Target, the NrdH-redoxin from Bacillaceae: MDKEITLYGSDSCIYCSRAKEWLEKHQLEFIYKDISDETNMKEFDGYNVFGVPLAVIENKETNEVTMLNGFSPNKYEKEFL

Starting nanobody (VHH): QVQLVESGGGLVQAGGSLRLSCAASGFTFSSATAHWYRQAPGKEREWVAAISSSGGSTHYADSVKGRFTISRDNAKNTVYLQMNSLKPEDTAVYYCNVLWDAGGGLHKWYWGQGTQVTVSA

A model of the two together, with the target as the first chain:
């Protein structure tokens, strides 16, 4: 539990739904932020990425931040498992 | 290829109204959420309104609630912004955008070129 996961997404985005389902399936805690909300959209824009889903992973021991833009099972497995 | 073309901008006196249109092509518009943004000179681009793919859900920035209405006609591949009770601070370039599948597990933002709205006192 040394990592904090924030997932930015949209309900109309199938890859965002798949990312959410993948994290839930693997019992990984995460904060979901829907970018239809003005505050979440502003936070998302600050990362200067092209789209969703965006997983922002903070290592609480080191304060290092990693970002995964887009969903694939292989990328998520490599990062989280 | 995703294309978005805004129209309907112009010069209007304060208190007036304009209706903006955004014509979409090159993708399944009826499956995409659509948005309006605006950018005034010297300011960052600001979100204005959003509409769900079906048109059943709408959201607005506090600065425009009660004055602006977003709508869509999926048969015409068009999203609209009805702007009423316009104020000089509404002066900006208005952009529509959509969030759409870019492949590789990603939905990205696609932007139009913008249409100028100028509201004179």
């Amino acid at each position: 539990m040394d990592k904090e996961i924030t997932l930015y997404g949209s309900d109309s985005c199938i890859y965002c739904s798949r990312a959410k389902e993948w994290l839930e399936k693997h019992q990984l805690e995460f904060i979901y932020k829907d970018i239809s909300d003005e505050t979440n959209m502003k936070e998302f824009d600050g990362y200067n990425v092209f789209g969703v889903p965006l997983a922002v992973i903070e290592n609480k021991e080191t304060n290092e931040v990693t970002m995964l833009n887009g969903f694939s099972p292989n990328k998520y497995e490599k990062e989280f498992l | 290829q995703v294309q978005l073309v805004e129209s309907g901008g112009g010069l209007v006196q304060a208190g007036g109204s304009l209706r903006l249109s955004c014509a979409a092509s090159g993708f399944t518009f009826s499956s995409a959420t659509a948005h309006w943004y605006r950018q005034a000179p010297g300011k960052e681009r600001e979100w204005v309104a959003a509409i769900s793919s079906s048109g059943g859900s709408t959201h607005y920035a506090d600065s425009v609630k009660g004055r602006f209405t977003i709508s869509r006609d999926n048969a015409k591949n068009t999203v609209y912004l009805q702007m009423n009770s316009l104020k000089p601070e509404d002066t900006a370039v208005y952009y529509c955008n959509v969030l759409w599948d870019a492949g590789g597990g990603l939905h990205k933002w696609y932007w139009g070129q913008g249409t100028q709205v100028t509201v004179s006192a």

The site spans the target's S10–Y15 segment, a patch from I35 to D45, the F50–P53 loop and N69–F71. The nanobody engages it mainly through CDR3, with further contacts from CDR1 and the framework. Residues are numbered sequentially along each chain, not by an antibody scheme. All structures and outcomes here are computed predictions, and none comes from an experiment. Each mutant is made from, and compared with, the current lead, which at first is the starting design.

## Mutant 1: L99D

Binder L99, in CDR3, rests against target V52 and is swapped for aspartate. The mutant scores far below the starting design. The model finds no reliable pose, probably because a charge is costly to bury beside a nonpolar valine.

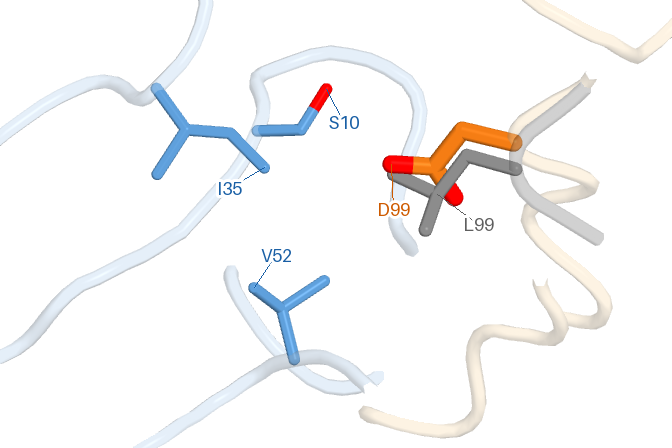
L99D laid onto the earlier pose, with the old side chain gray, the new one orange and target S10, I35 and V52 blue. Here and below, any dashes link polar atoms that lie close in one sampled model; the description keeps to bonds found in a majority of the models.

## Mutant 2: G105D, L106Y

In CDR3, G105 forms a backbone hydrogen bond with target F71, and L106 lies across target G51, V52, N69 and G70. With aspartate and tyrosine in their places, the nanobody is less likely to bind, by the model. Its placement is uncertain. Added bulk may keep the loop from approaching the target backbone, though either swap could be responsible.

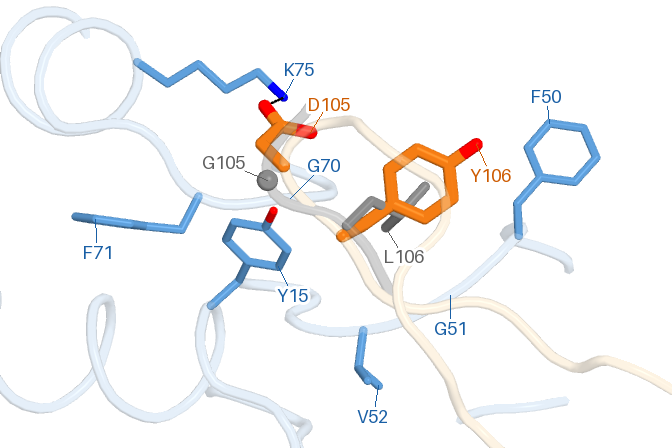
G105D and L106Y with target G51, V52, G70 and F71.

## Mutant 3: D101E, L106I

D101, also in CDR3, touches and hydrogen-bonds to target Y15. It is lengthened by one carbon, while L106, over target G51, V52, N69 and G70, becomes its β-branched isomer. The pair scores far below the current lead. No dependable complex emerges, which suggests that at least one position is sensitive to shape even when its chemistry is preserved.

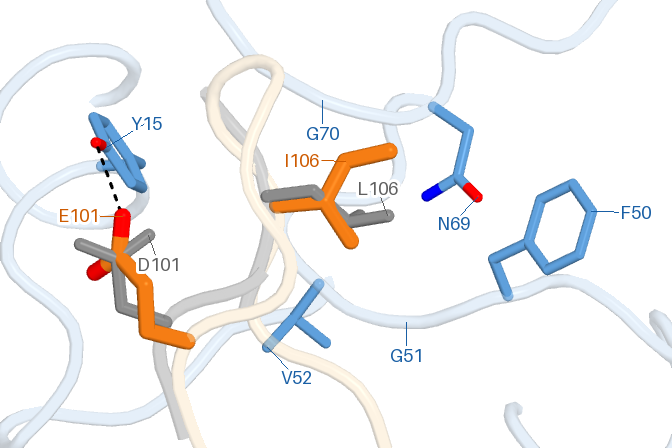
D101E and L106I with target Y15, V52, N69 and G70.

## Mutant 4: D101L, L106V, H107Y, K108M

These swaps replace D101 at target Y15, L106 around target G51 and G70, and K108 at target F50. They also replace H107, which contacts target C13 and Y15 and pairs its backbone with that of V52. By the model, binding becomes far less likely. There is no trustworthy pose to inspect, but leucine cannot make the side-chain hydrogen bond of D101, one of several possible costs.

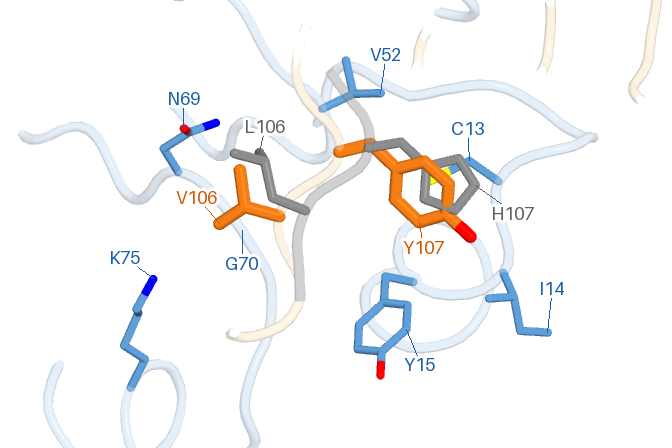
H107Y and L106V with target C13, Y15, V52 and G70.

## Mutant 5: T33D, H107W, K108L, W109F

T33, in CDR1, hydrogen-bonds to target S12. In CDR3, H107 meets target C13 and Y15, K108 meets F50, and W109 covers I35, M41 and F44 while pairing its backbone with that of F50. The mutant scores above the starting design and becomes the current lead, with all four swaps carried forward.

D33 bonds to both target S10 and S12, and W107 adds S12 to the histidine's contacts. L108 stays on F50, F109 gives up I35, and the backbone bonds persist, although binder L106 slips off V52. A carboxylate suits two serine hydroxyls and an indole covers more surface, so both may help, but this mutant cannot separate their effects.

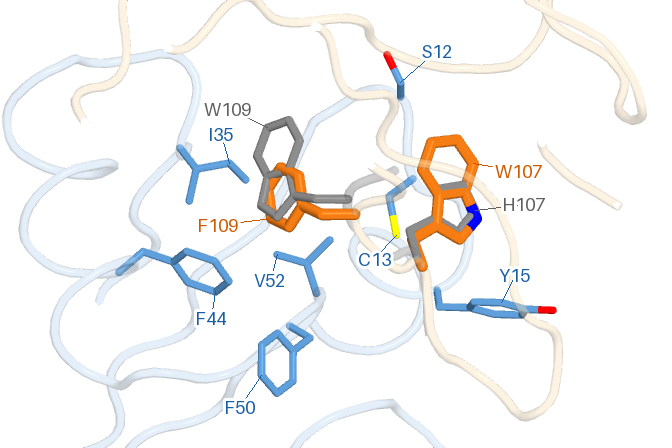
H107W and W109F with target S12, C13, Y15, I35 and F44.

## Mutant 6: D101E, G105L, L106R, F109L

The old residues contact target Y15 (D101), F71 (G105), G51, N69 and G70 (L106), and M41, F44 and F50 (F109). The combination falls far below the current lead. The model cannot place it with confidence. Crowding at 105 and 106 is plausible, as is the loss of aromatic packing at 109.

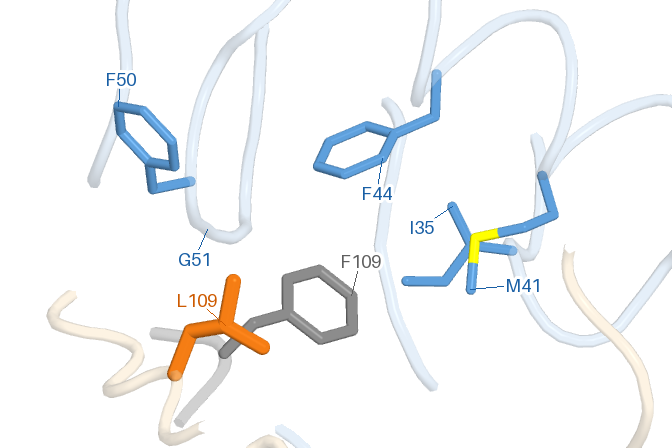
F109L laid onto the earlier pose, with target M41, F44 and F50.

## Mutant 7: L99F

The binder leucine against target V52 becomes phenylalanine, still nonpolar but larger. The model rates this mutant far less likely to bind. It gives no settled pose, perhaps because the rigid ring lacks room among the side chains that surround it in this design.

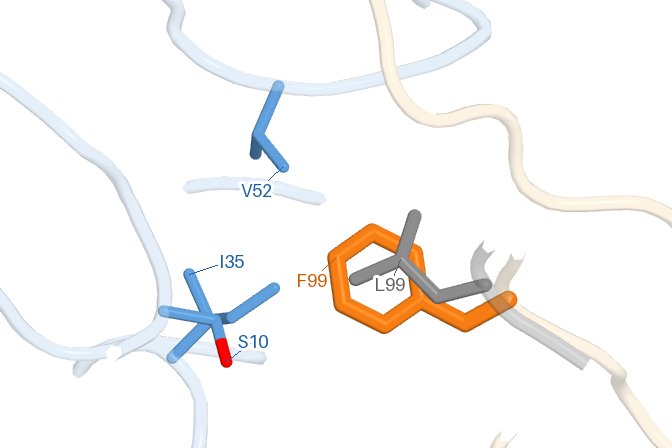
L99F with target S10, I35 and V52.

## Mutant 8: S53G, G105A

Binder S53, in CDR2, only grazes target S12, while G105 bonds to the backbone of target F71. The double swap scores below the current lead. G53 remains marginal, and A105 keeps the backbone bond while adding contact with target Y15 and F71. Binder H35 and L106 also pick up target M41 and V52, respectively. These added contacts do not explain the decline.

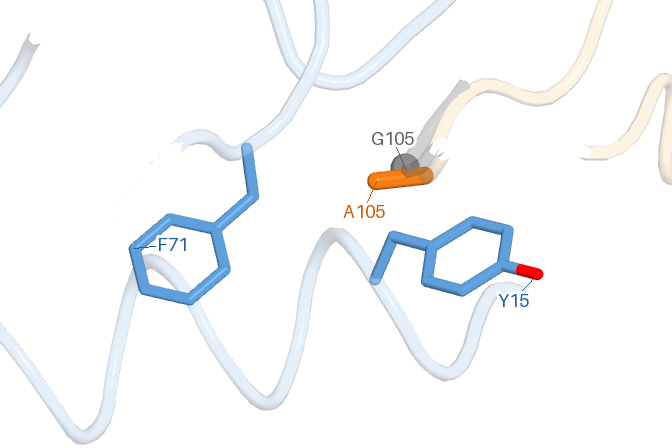
G105A with target Y15 and F71.

## Mutant 9: D33G, L108Y

D33 bonds to target S10 and S12, and L108 leans on target F50. Swapping them for glycine and tyrosine puts the mutant far below the current lead. G33 makes no stable contact, and Y108 merely brushes target F50 and G51. Elsewhere, binder Y37 gains target M41 and L106 regains V52, while binder H59 leaves S36. The lost serine bonds and the looser contact at F50 may both contribute.

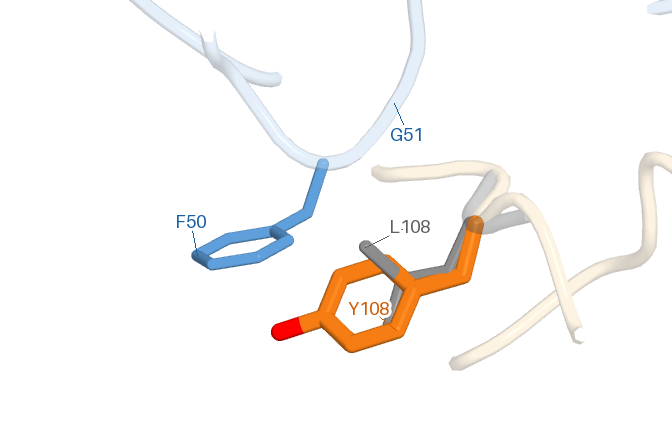
L108Y with target F50 and G51.

## Mutant 10: D33L, D101E, L106F, L108M

Here the swaps affect the partners of target S10 and S12 (D33), Y15 (D101), G51, N69 and G70 (L106), and F50 (L108). Binding is predicted to be far less likely. E101 and M108 preserve their predecessors' contacts, and binder Y37 gains target M41. However, L33 touches S12 without hydrogen bonding and F106 retains only G70, making these two swaps the likelier causes.

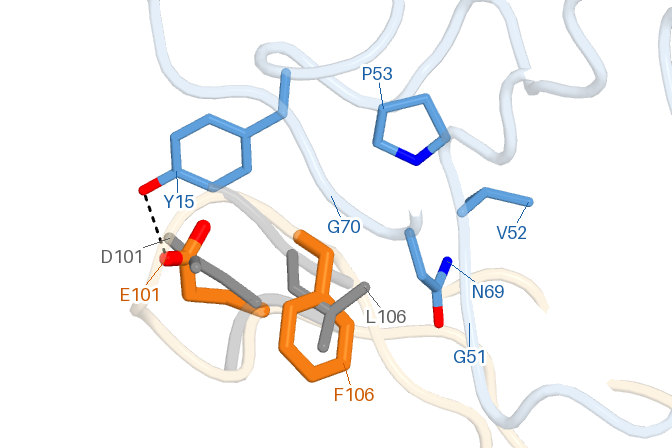
L106F and D101E with target Y15, G51, N69 and G70.

## Mutant 11: D33F, S53Y, L99A, F109E

Aromatic rings replace D33, which bonds to the two target serines, and S53, at the edge of S12. Alanine replaces L99 at target V52, and glutamate replaces F109 at target M41 and F44. The mutant scores far below the current lead. No convincing pose remains, plausibly because polar bonds and nonpolar packing are disrupted together.

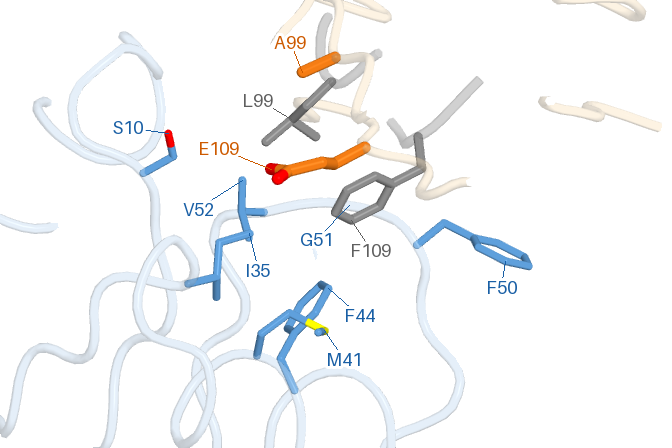
F109E and L99A with target I35, M41, F44 and V52.

## Mutant 12: W107M

W107 spreads over target S12, C13 and Y15 and shares a backbone bond with V52. With methionine there, the design scores below the current lead. M107 keeps all of these except S12, while binder L106 gains target V52 and F109 gains I35. The broad, rigid indole probably fits this surface better than a flexible chain does.

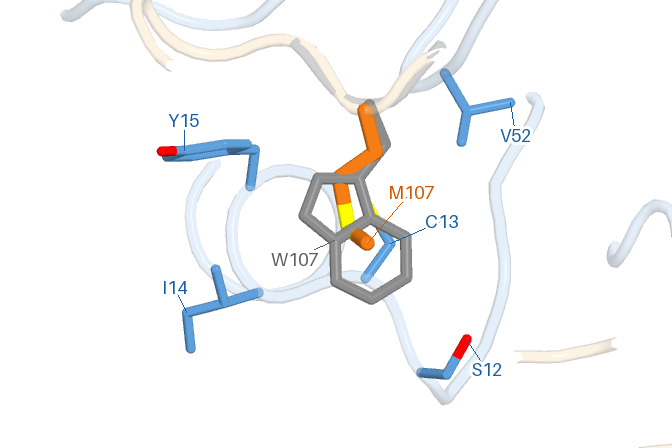
W107M with target S12, C13, Y15 and V52.

## Mutant 13: F109R

Arginine replaces the binder ring that sits against target M41 and F44. The result is less likely to bind, by the model. R109 forms a salt bridge with target D45 and keeps both the F44 contact and the F50 backbone bond. It leaves M41, which binder H35 now touches. In this background, the charge pair apparently does not repay the loss of the ring's nonpolar packing.

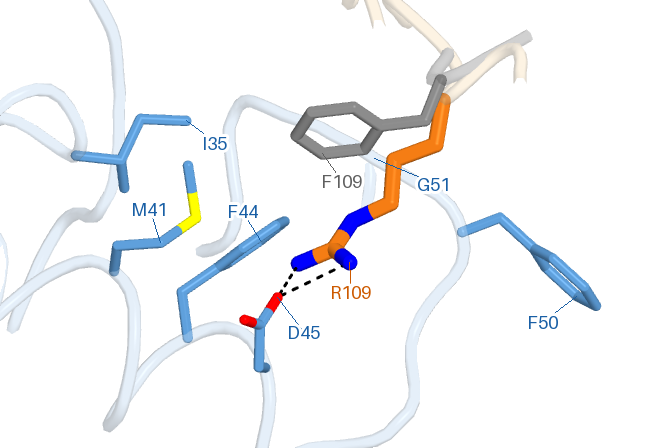
F109R with target M41, F44, D45 and F50.

## Mutant 14: L108K

L108, against target F50, reverts to the starting lysine. The mutant scores above the current lead and takes its place, carrying T33D, H107W and W109F forward. K108 also rests on F50, so its contacts offer no explanation. Lysine may supply enough hydrocarbon for the ring while its charged tip better suits solvent. The gain in mutant 5 therefore seems to come from among its other swaps.

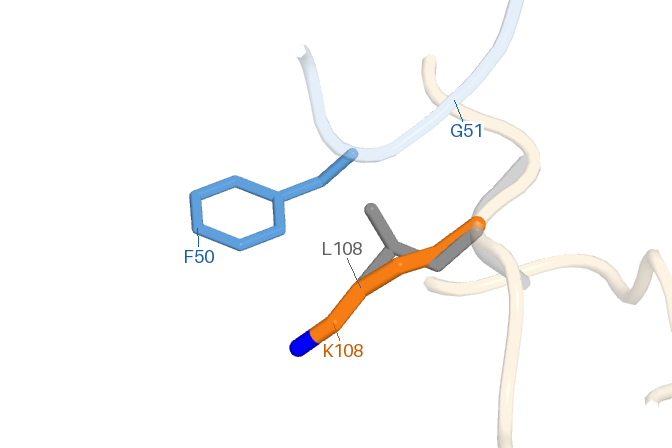
L108K with target F50 and G51.

## Mutant 15: D33P, D101E, G105S, F109L

In the current lead, D33 bonds to target S10 and S12, D101 to Y15, and G105 to F71, while the F109 ring contacts M41, F44 and G51. Swapping all four gives a mutant that scores far lower. Its pose is unresolved. Proline cannot reproduce the carboxylate's hydrogen bonds, but the other swaps may share the cost.

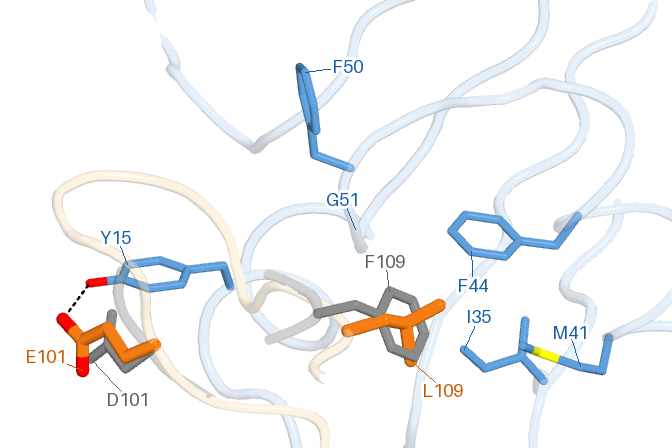
F109L and D101E with target Y15, M41, F44 and G51.

## Mutant 16: L99F

L99, still against target V52, again becomes phenylalanine, now with lysine at binder position 108. The mutant lands far below the current lead. Again there is no reliable pose, so restoring K108 does not appear to relieve the suspected crowding.

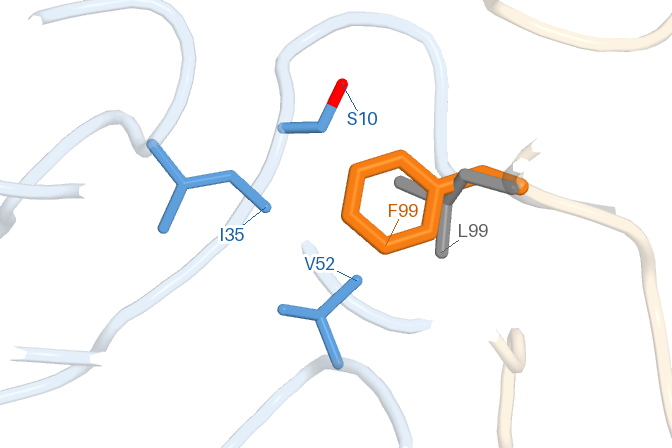
L99F with target S10, I35 and V52.

## Mutant 17: L99F, W107M

The swap beside target V52 is paired with a smaller replacement for W107, which covers target S12, C13 and Y15. By the model, this mutant is far less likely to bind than the current lead. No clear binding mode is found, suggesting that less bulk at 107 does not make room for a ring at 99.

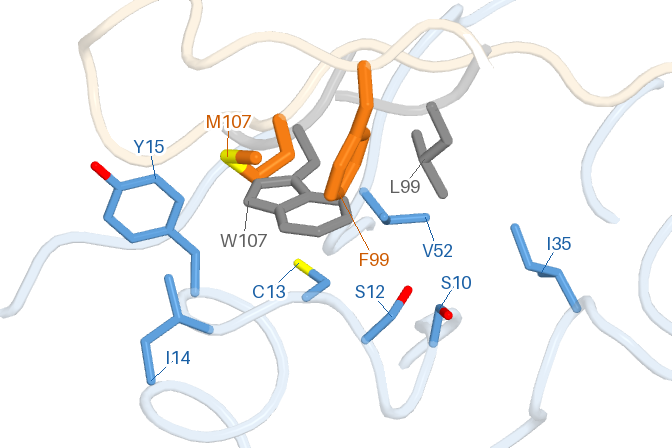
W107M and L99F with target S12, C13, Y15, I35 and V52.

## Mutant 18: L106Y

L106 lies across target G51, V52, N69 and G70, and this time is swapped alone. Tyrosine scores far below leucine. Y106 touches only target F50 and G70. Hydrogen bonds from binder D101 to target Y15 and from binder Y37 to target D45 disappear, as does the contact of binder W47 with M41. Such scattered losses suggest that the ring fits poorly and shifts the whole nanobody.

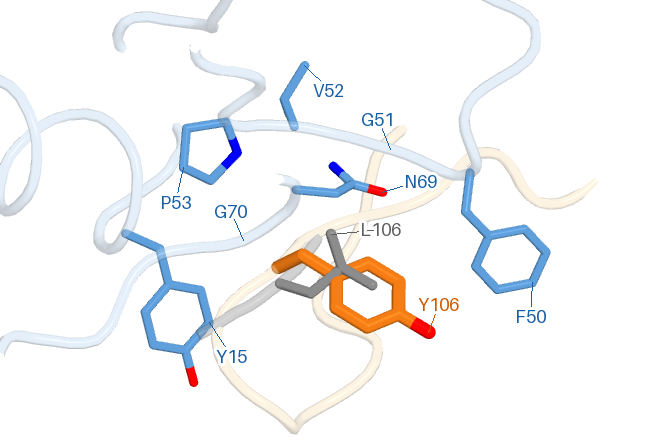
L106Y with target F50, G51, V52, N69 and G70.

## Mutant 19: L99F, F109R

L99 contacts target V52, and the F109 ring contacts target M41, F44 and G51. With both swapped, the mutant scores far above the current lead and replaces it.

F99 now reaches target I35, F44, G51 and V52. R109 forms a salt bridge with D45 and retains the backbone bond to F50. Binder H35 gains target M41, while K108 leaves F50. Each swap scores below its parent when made alone, so the benefit appears to depend on the pairing. Probably two rings at 99 and 109 compete for one nonpolar patch. When arginine extends toward D45, F99 can occupy that patch and replace the packing that F109 supplied.

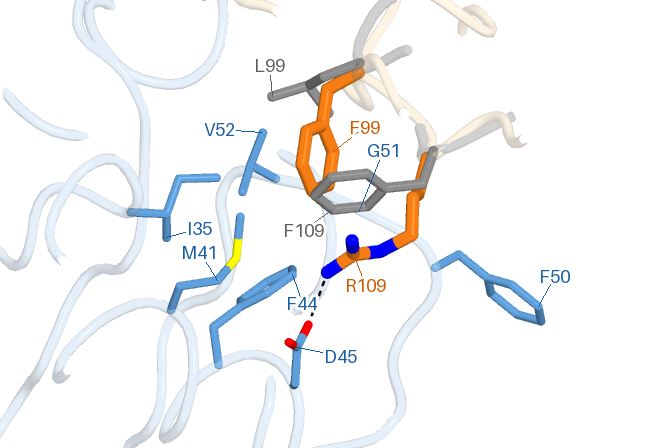
F109R and L99F with target I35, F44, D45, G51 and V52.

## What the predictions favor

Mutant 19 is the best design overall. It differs from the start by T33D, L99F, H107W and W109R, scores far above it, and has a confidently predicted interface.

Final sequence: QVQLVESGGGLVQAGGSLRLSCAASGFTFSSADAHWYRQAPGKEREWVAAISSSGGSTHYADSVKGRFTISRDNAKNTVYLQMNSLKPEDTAVYYCNVFWDAGGGLWKRYWGQGTQVTVSA

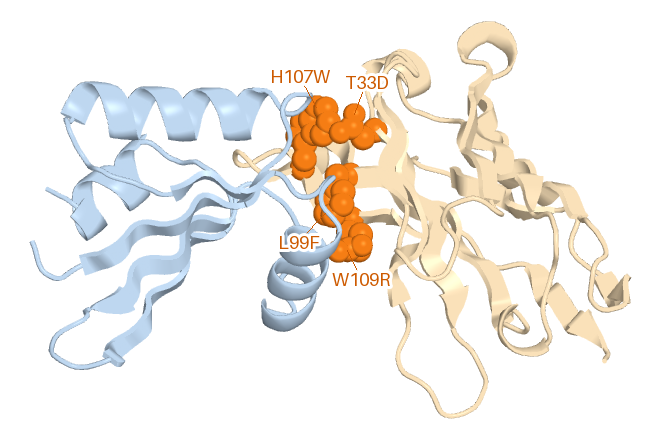
The final complex, with the target pale blue, the binder pale orange and side chains that differ from the start as orange spheres.

The predictions favor a CDR3 whose backbone at 105, 107 and 109 bonds to target F71, V52 and F50, respectively. The nonpolar patch around target I35 and F44 appears to take a single aromatic ring, best supplied by F99 with R109 reaching D45. Tryptophan at 107 suits the surface of target S12, C13 and Y15, and leucine at 106 suits the space over G51, V52, N69 and G70.

Around this core, the favored design has D33 for the two target serines, D101 for Y15 and glycine at 105, although these positions are only ever changed alongside others. Lysine is preferred to leucine at 108. Binder H35, Y37 and W47 add support along the target helix bearing E38, M41 and D45.

The predictions disfavor aspartate at 99, tyrosine at 106 and methionine at 107, and every combination that replaces G105, L106 or either aspartate scores lower. They also disfavor phenylalanine at both 99 and 109, or arginine at 109 without the ring at 99, so these two positions are best designed together.